User: The target is a DUF4440 domain-containing protein from Bacillales.

Target sequence: MEESCIYEYEEKLRQAMVEGNVESLDNLISDNLTFVSPFGQIVTKEDDLNSHRLGIVNITDIEFINQKVISLEDGAVTITKARVQATVAGKQREDEMYYTRVWQKQKNGVQVISGHSSFVQE

Starting binder: MTPEEKRRAFREFKRISREIKDNGNLSNEEKMQRAAELFVRLSPDEKAAKKFAEKVLRKAKALGKKTPVLFVQLLRLYFYLVFGVDLQ

In silico complex, binder last:
């Protein structure tokens, strides 16, 4: 899969998360998503979408600091370092995160099928 | 609370919330309620913790979702981001 295509999908996901756009997230994420949270918990697609619907954690900005793309025949693995600004219970936070995402061609387009996020430790 | 006391409280929250999750005799709603009570007991600011947990429970019920995993994850996130618990 072309790197430029994957960067475009990563940007779509970034925008959808900042906007809280559940419809866009629904299109970008596989129904069979297995995602690992920074706390070591398995998160399904429905859990992820519901977190945005709840609006408890409101992501206000995401800046991609750097990205690595490992191209596969019908997909890619991305490793993205990002600066994330969010409001949690009325308090503003800024944290650096690593995201590993597995993107795969599907009937419905290119979707995230798995991933892992962690807080950057310095 | 000291950073070490907060870290110990967070570890205790993780341990007991797992026991709640694994209790096959509890409904999802009961799991969420017990996790909320635990969160409040272990938090450095019980009033703020109670307000947050009640807000999340109320919103989850409005969506018709009884998802203890997401609920506990949001409470853990609050510990980390708002109470300042180091994950090391």
């Amino acid at each position: 899969m072309e790197e430029s295509c994957i960067y475009e999908y990563e940007e779509k996901l970034r925008q959808a998360m900042v906007e809280g756009n559940v419809e866009s997230l629904d299109n970008l994420i596989s129904d069979n998503l297995t995602f690992v949270s920074p706390f070591g918990q398995i998160v399904t697609k429905e859990d992820d979408l519901n977190s945005h619907r709840l609006g408890i954690v409101n992501i206000t900005d995401i800046e991609f600091i750097n990205q690595k793309v490992i191209s596969l025949e019908d997909g890619a693995v991305t490793i993205t370092k990002a600066r994330v600004q969010a409001t949690v219970a009325g308090k503003q936070r800024e944290d650096e995160m690593y995201y590993t995402r597995v993107w795969q061609k599907q009937k419905n387009g290119v979707q995230v099928i798995s991933g892992h996020s962690s807080f950057v430790q310095e | 609370m000291t950073p070490e006391e907060k870290r110990r409280a967070f570890r205790e929250f993780k341990r007991i919330s797992r026991e709640i999750k694994d209790n096959g005799n509890l409904s999802n709603e009961e799991k969420m309620q017990r996790a909320a009570e635990l969160f409040v007991r272990l938090s450095p600011d019980e009033k703020a913790a109670k307000k947050f947990a009640e807000k999340v429970l109320r919103k989850a019920k409005a969506l018709g979702k009884k998802t203890p995993v997401l609920f506990v994850q949001l409470l853990r996130l609050y510990f980390y981001l708002v109470f300042g618990v180091d994950l090391q």

Expert: Every structure and outcome here is a model's prediction, not an experimental result.

User: Would the L77F/L87R mutant bind less well than the starting binder?

Expert: No, it is predicted to bind about as well, so the start remains the incumbent. Binder position 77 keeps target F39 and trades V57 for P38. Position 87 leaves target F39 and F119 for a salt bridge with D95, near the like-charged R93. Gains and losses may cancel.

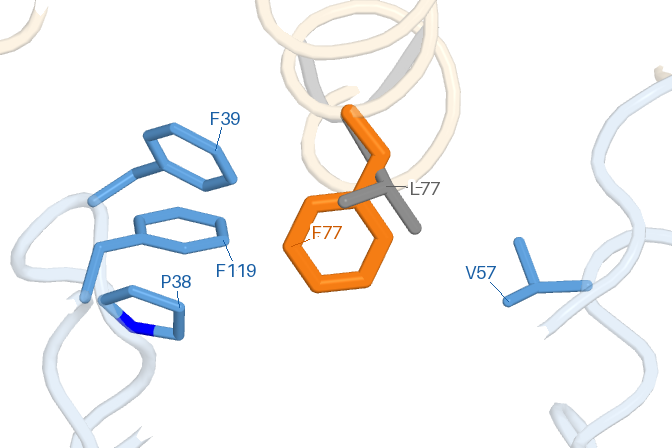
L77F with target P38, F39, V57 and F119; the old side chain is gray, the new one orange and target residues blue. Each close-up shows one of several predicted models, with close polar atoms joined by dashes; the text goes by what most predictions agree on, which may be fewer bonds.

User: Does Q88H leave binding intact?

Expert: Yes, predicted binding is essentially untouched, and the incumbent stays. The binder's terminal Q88 has no steady partner, and histidine only grazes target Q121.

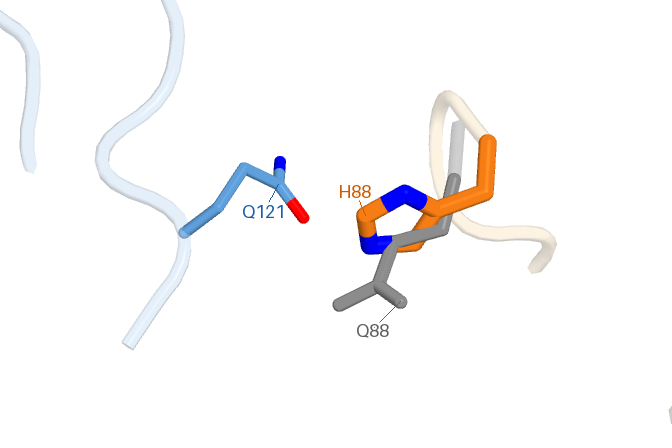
Q88H beside target Q121.

User: Explain what K65E with L70R does to binding.

Expert: The pair impairs predicted binding. Binder loop residue K65 forms a salt bridge with target E46, while L70 in helix 4 rests against target N50 and S51. The mutant cannot be placed reliably. Repulsion from E46 is plausible, but neither mutation can be blamed alone.

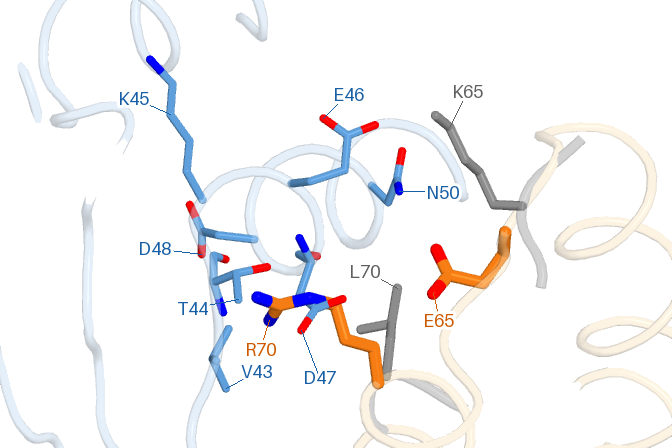
K65E and L70R, overlaid on the incumbent's pose, near target E46, D47 and N50.

User: Would K59D bind less well than the incumbent?

Expert: Yes, less well in the prediction. K59, in binder helix 3, hydrogen-bonds to the backbone of target L54 and lies against L54 and I56. The mutant's pose is uncertain, but aspartate is shorter and cannot donate that bond.

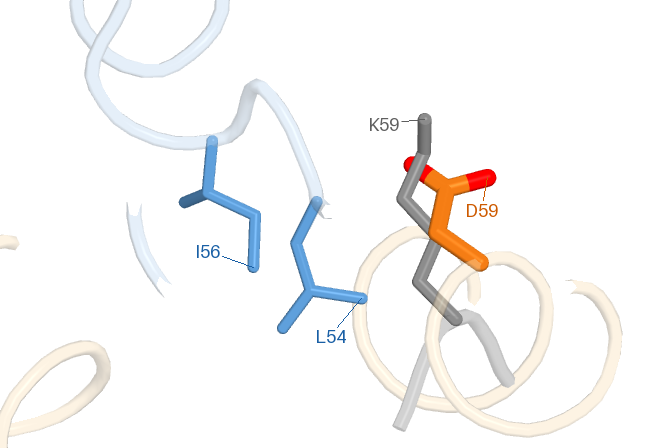
K59D with target L54 and I56.

User: Does Y80L leave binding intact?

Expert: No, it is expected to impair binding. Y80, in binder helix 4, sits against target F39 and F119. No dependable pose emerges with leucine, which may cover this aromatic patch less well than a ring.

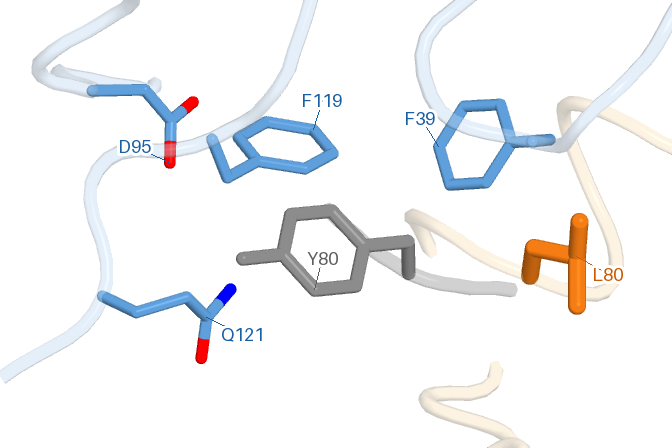
Y80L with target F39, D95 and F119.

User: Explain what L63Y does to binding.

Expert: It impairs modelled binding. L63, in binder helix 3, nestles against target R53 and L54. Tyrosine may be too bulky there, though the mutant's placement is unresolved.

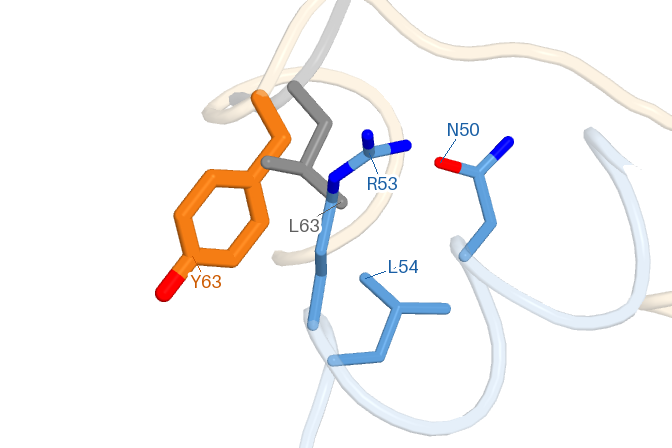
L63Y with target N50, R53 and L54.

User: Would L81V bind less well than the incumbent?

Expert: No, it is predicted to bind far better and becomes the incumbent. In binder helix 4, L81 touches target R93 and F119, with a backbone hydrogen bond to R93. Valine instead sits against target V88, K91 and R93.

Binder F52 and Y78 also gain target V88, and binder V69 makes a backbone hydrogen bond to target Q41, although helix 3 loses some contacts. The compact, branched side chain may let the binder settle differently against the target's strands.

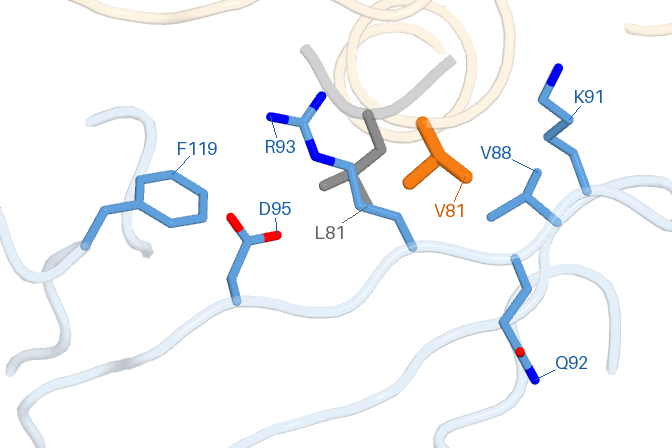
L81V with target V88, K91, R93 and F119.

User: Does K59A leave binding intact?

Expert: No, it greatly impairs predicted binding. Binder K59 now lies along target I56, and the alanine mutant has no reliable pose. As with aspartate, losing lysine's long aliphatic stem is a plausible cause.

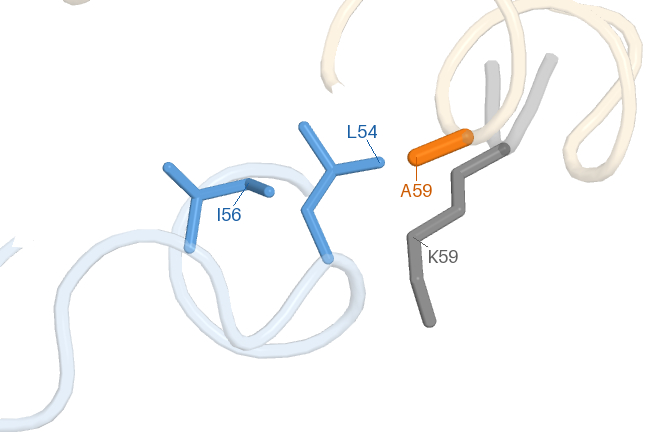
K59A with target L54 and I56.

User: Explain what F10M does to binding.

Expert: It sharply impairs computed binding. F10, in binder helix 1, meets target F39, whereas methionine finds no steady partner. Hydrogen bonds to target D47 and Q41 disappear elsewhere, suggesting that the ring helps hold the binder in position.

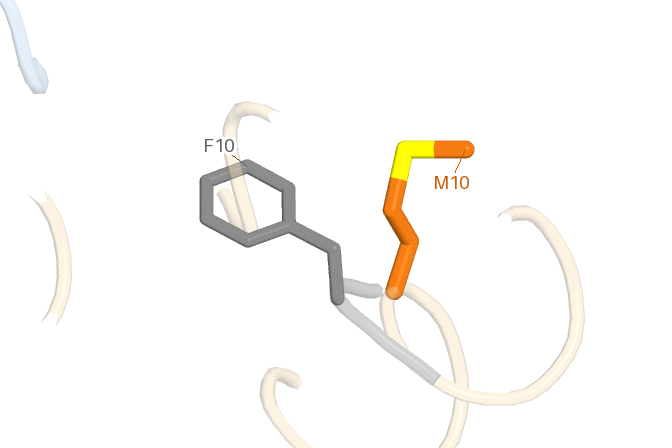
F10M, with the old binder overlaid on the new pose and no target residue close enough to draw.

User: Would V82W bind less well than the incumbent?

Expert: Yes, far less well in the model. V82, in binder helix 4, touches target V88. Tryptophan hydrogen-bonds to that residue's backbone and reaches target K91, but binder F10 loses target F39, and binder F52 loses target V88. Its bulk probably shifts the wider interface.

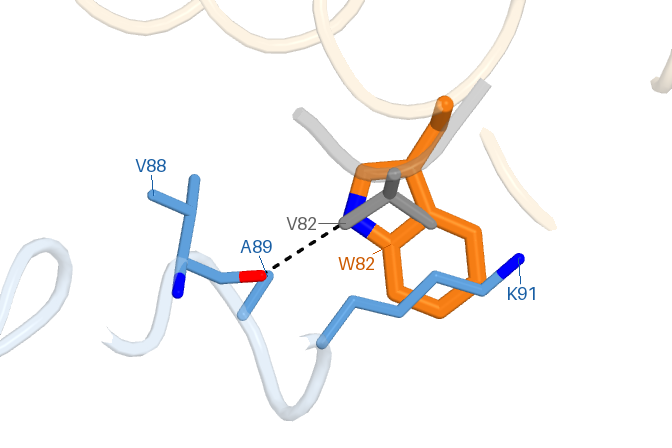
V82W with target V88, A89 and K91.

User: Does Q73N leave binding intact?

Expert: No, predicted binding falls steeply. Q73, in binder helix 4, hydrogen-bonds to target S37, while the shorter asparagine bonds to target Q41. Binder F10 and T67 also lose target F39 and D47, respectively. Both side chains are amides, so reach seems to matter.

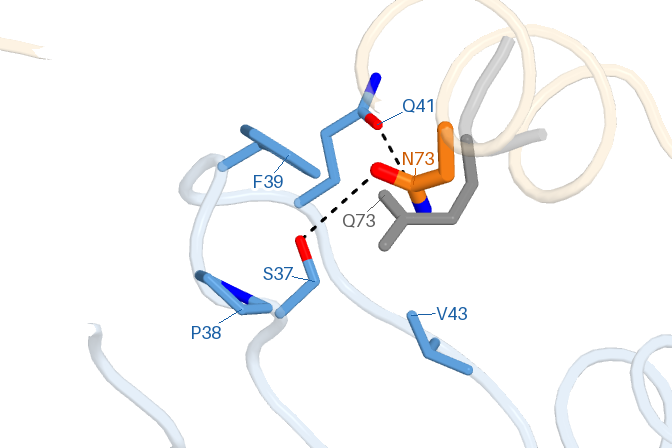
Q73N with target S37, F39 and Q41.

User: Explain what K65R with Y80R does to binding.

Expert: Together they greatly impair predicted binding. In the incumbent, binder K65 pairs with target E46, and binder Y80 lies against target F39 and F119 while hydrogen-bonding to R93 and D95. The mutant's pose is uncertain. K65R keeps its charge, so the lost ring is the likelier cause, consistent with Y80L, but the effects are not separated.

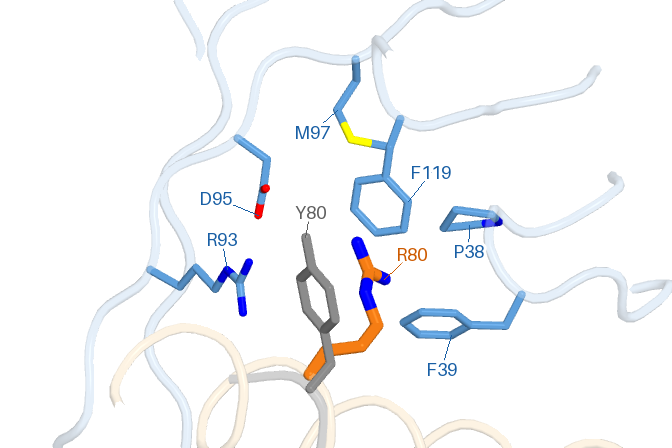
Y80R, overlaid on the incumbent's pose, with target F39, R93, D95 and F119.

User: Would F52I bind less well than the incumbent?

Expert: Yes, it is expected to bind far less well. F52, in binder helix 3, bridges target I56 and V88. Isoleucine is also hydrophobic but may not span that gap, though there is no trustworthy pose to confirm this.

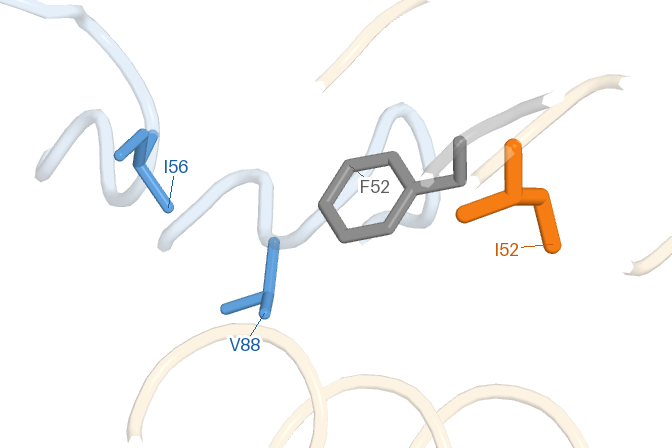
F52I with target I56 and V88.

User: Does V82F leave binding intact?

Expert: No, it impairs modelled binding. Phenylalanine keeps valine's contact with target V88 and adds A89 and K91, yet binder F10 and F52 lose target F39 and V88, respectively. As with tryptophan, a larger side chain appears to gain local contact at a cost elsewhere.

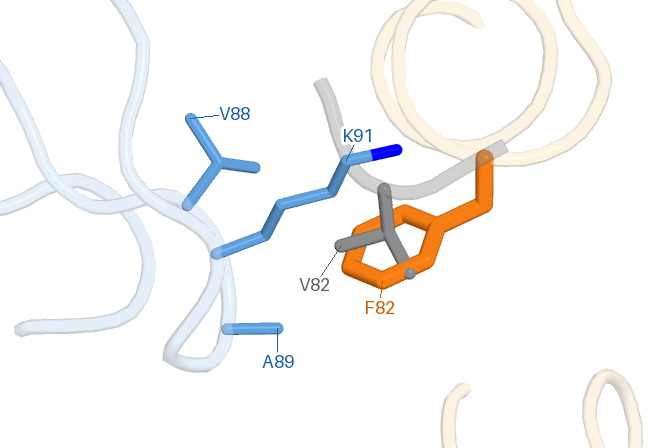
V82F with target V88, A89 and K91.

User: Explain what T67S with L77A does to binding.

Expert: The pair enhances predicted binding, and this mutant becomes the incumbent. In the binder's loop, serine keeps threonine's hydrogen bond to target D47. In helix 4, L77 presses against target F39 and V57, while alanine only brushes those and V88. Binder K59 and Q73 gain hydrogen bonds to the target's L54 backbone and Q41, respectively. Less bulk may allow a closer fit, but neither mutation earns the credit alone.

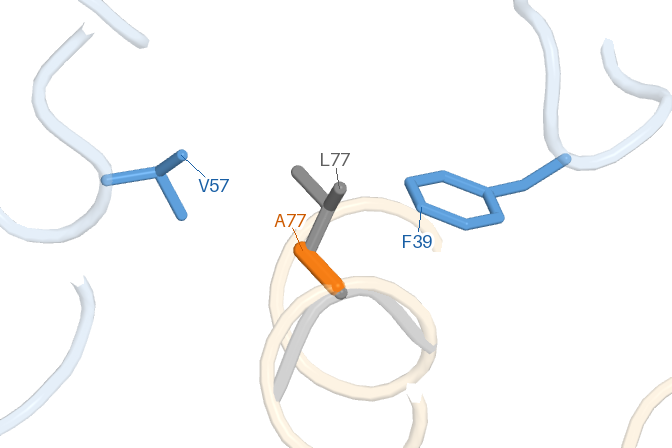
L77A with target F39 and V57.

User: Would A60V/Q88V bind less well than the incumbent?

Expert: No, about as well by prediction, so the incumbent stays. Position 60, in binder helix 3, skims target L54 either way. Binder position 88 exchanges a hydrogen bond to the backbone of target V120 for a glancing contact with Q121. Losses elsewhere, at target N50 and L54, carry no evident net cost.

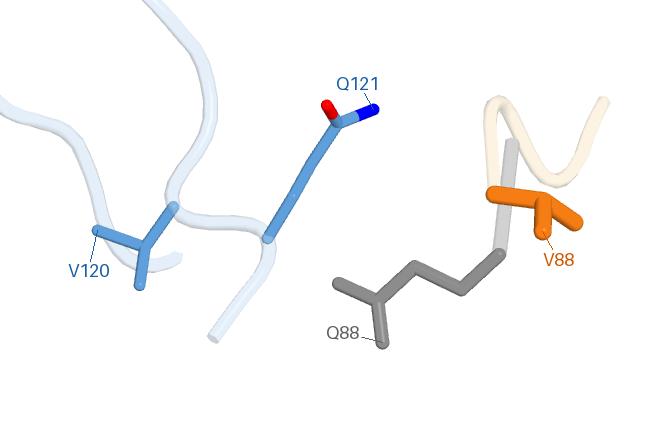
Q88V with target V120 and Q121.

User: Does R76L leave binding intact?

Expert: Yes, and it improves predicted binding, making this mutant the incumbent. R76, in binder helix 4, lies against target F39 and Q41 and hydrogen-bonds to the F39 backbone. Leucine gives up that bond but keeps both neighbours, and binder K21 gains a hydrogen bond to target Q41. Leucine may offer similar packing without the cost of partly burying a charge.

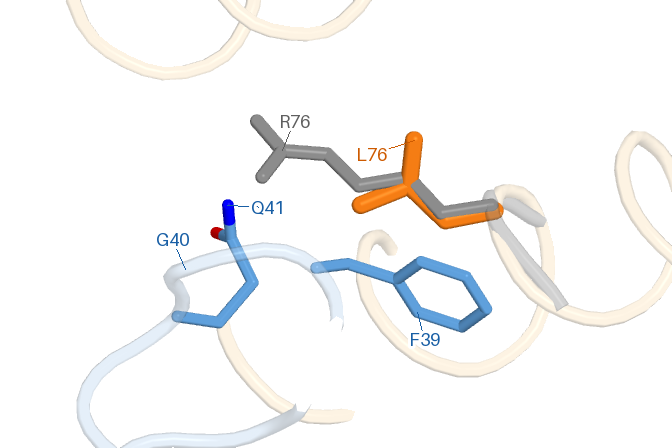
R76L with target F39, G40 and Q41.

User: Which design ranks highest overall?

Expert: The mutant carrying T67S, R76L, L77A and L81V. It is predicted to bind far better than the start, with a confidently modelled interface.

Final sequence: MTPEEKRRAFREFKRISREIKDNGNLSNEEKMQRAAELFVRLSPDEKAAKKFAEKVLRKAKALGKKSPVLFVQLLLAYFYVVFGVDLQ

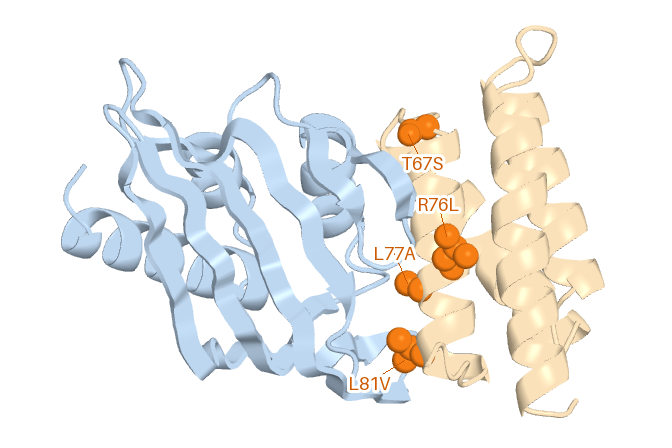
The final complex, with the target pale blue, the binder pale orange and side chains that differ from the start as orange spheres.

User: What does this target want from a binder?

Expert: The predictions favor a largely hydrophobic face on helix 4, supported by helices 1 and 3. They favor aromatic rings at binder F10 and Y80 around target F39, and at binder F52 between target I56 and V88. Compact valines suit binder positions 81 and 82 near target V88 and K91, and leucine suits position 76 beside target F39 and position 63 beside target L54. Binder A77 and S67 are supported only as a pair.

Reach appears to matter for binder K59 along target I56 and binder Q73 toward target S37. Binder K65 opposite target E46 and binder L70 against target N50 are worth keeping, though neither is tested alone, while binder position 88 is tolerant.

The predictions argue against replacing those aromatic rings, shortening the binder's side chains at 59 or 73, and placing bulky rings at 63 or 82.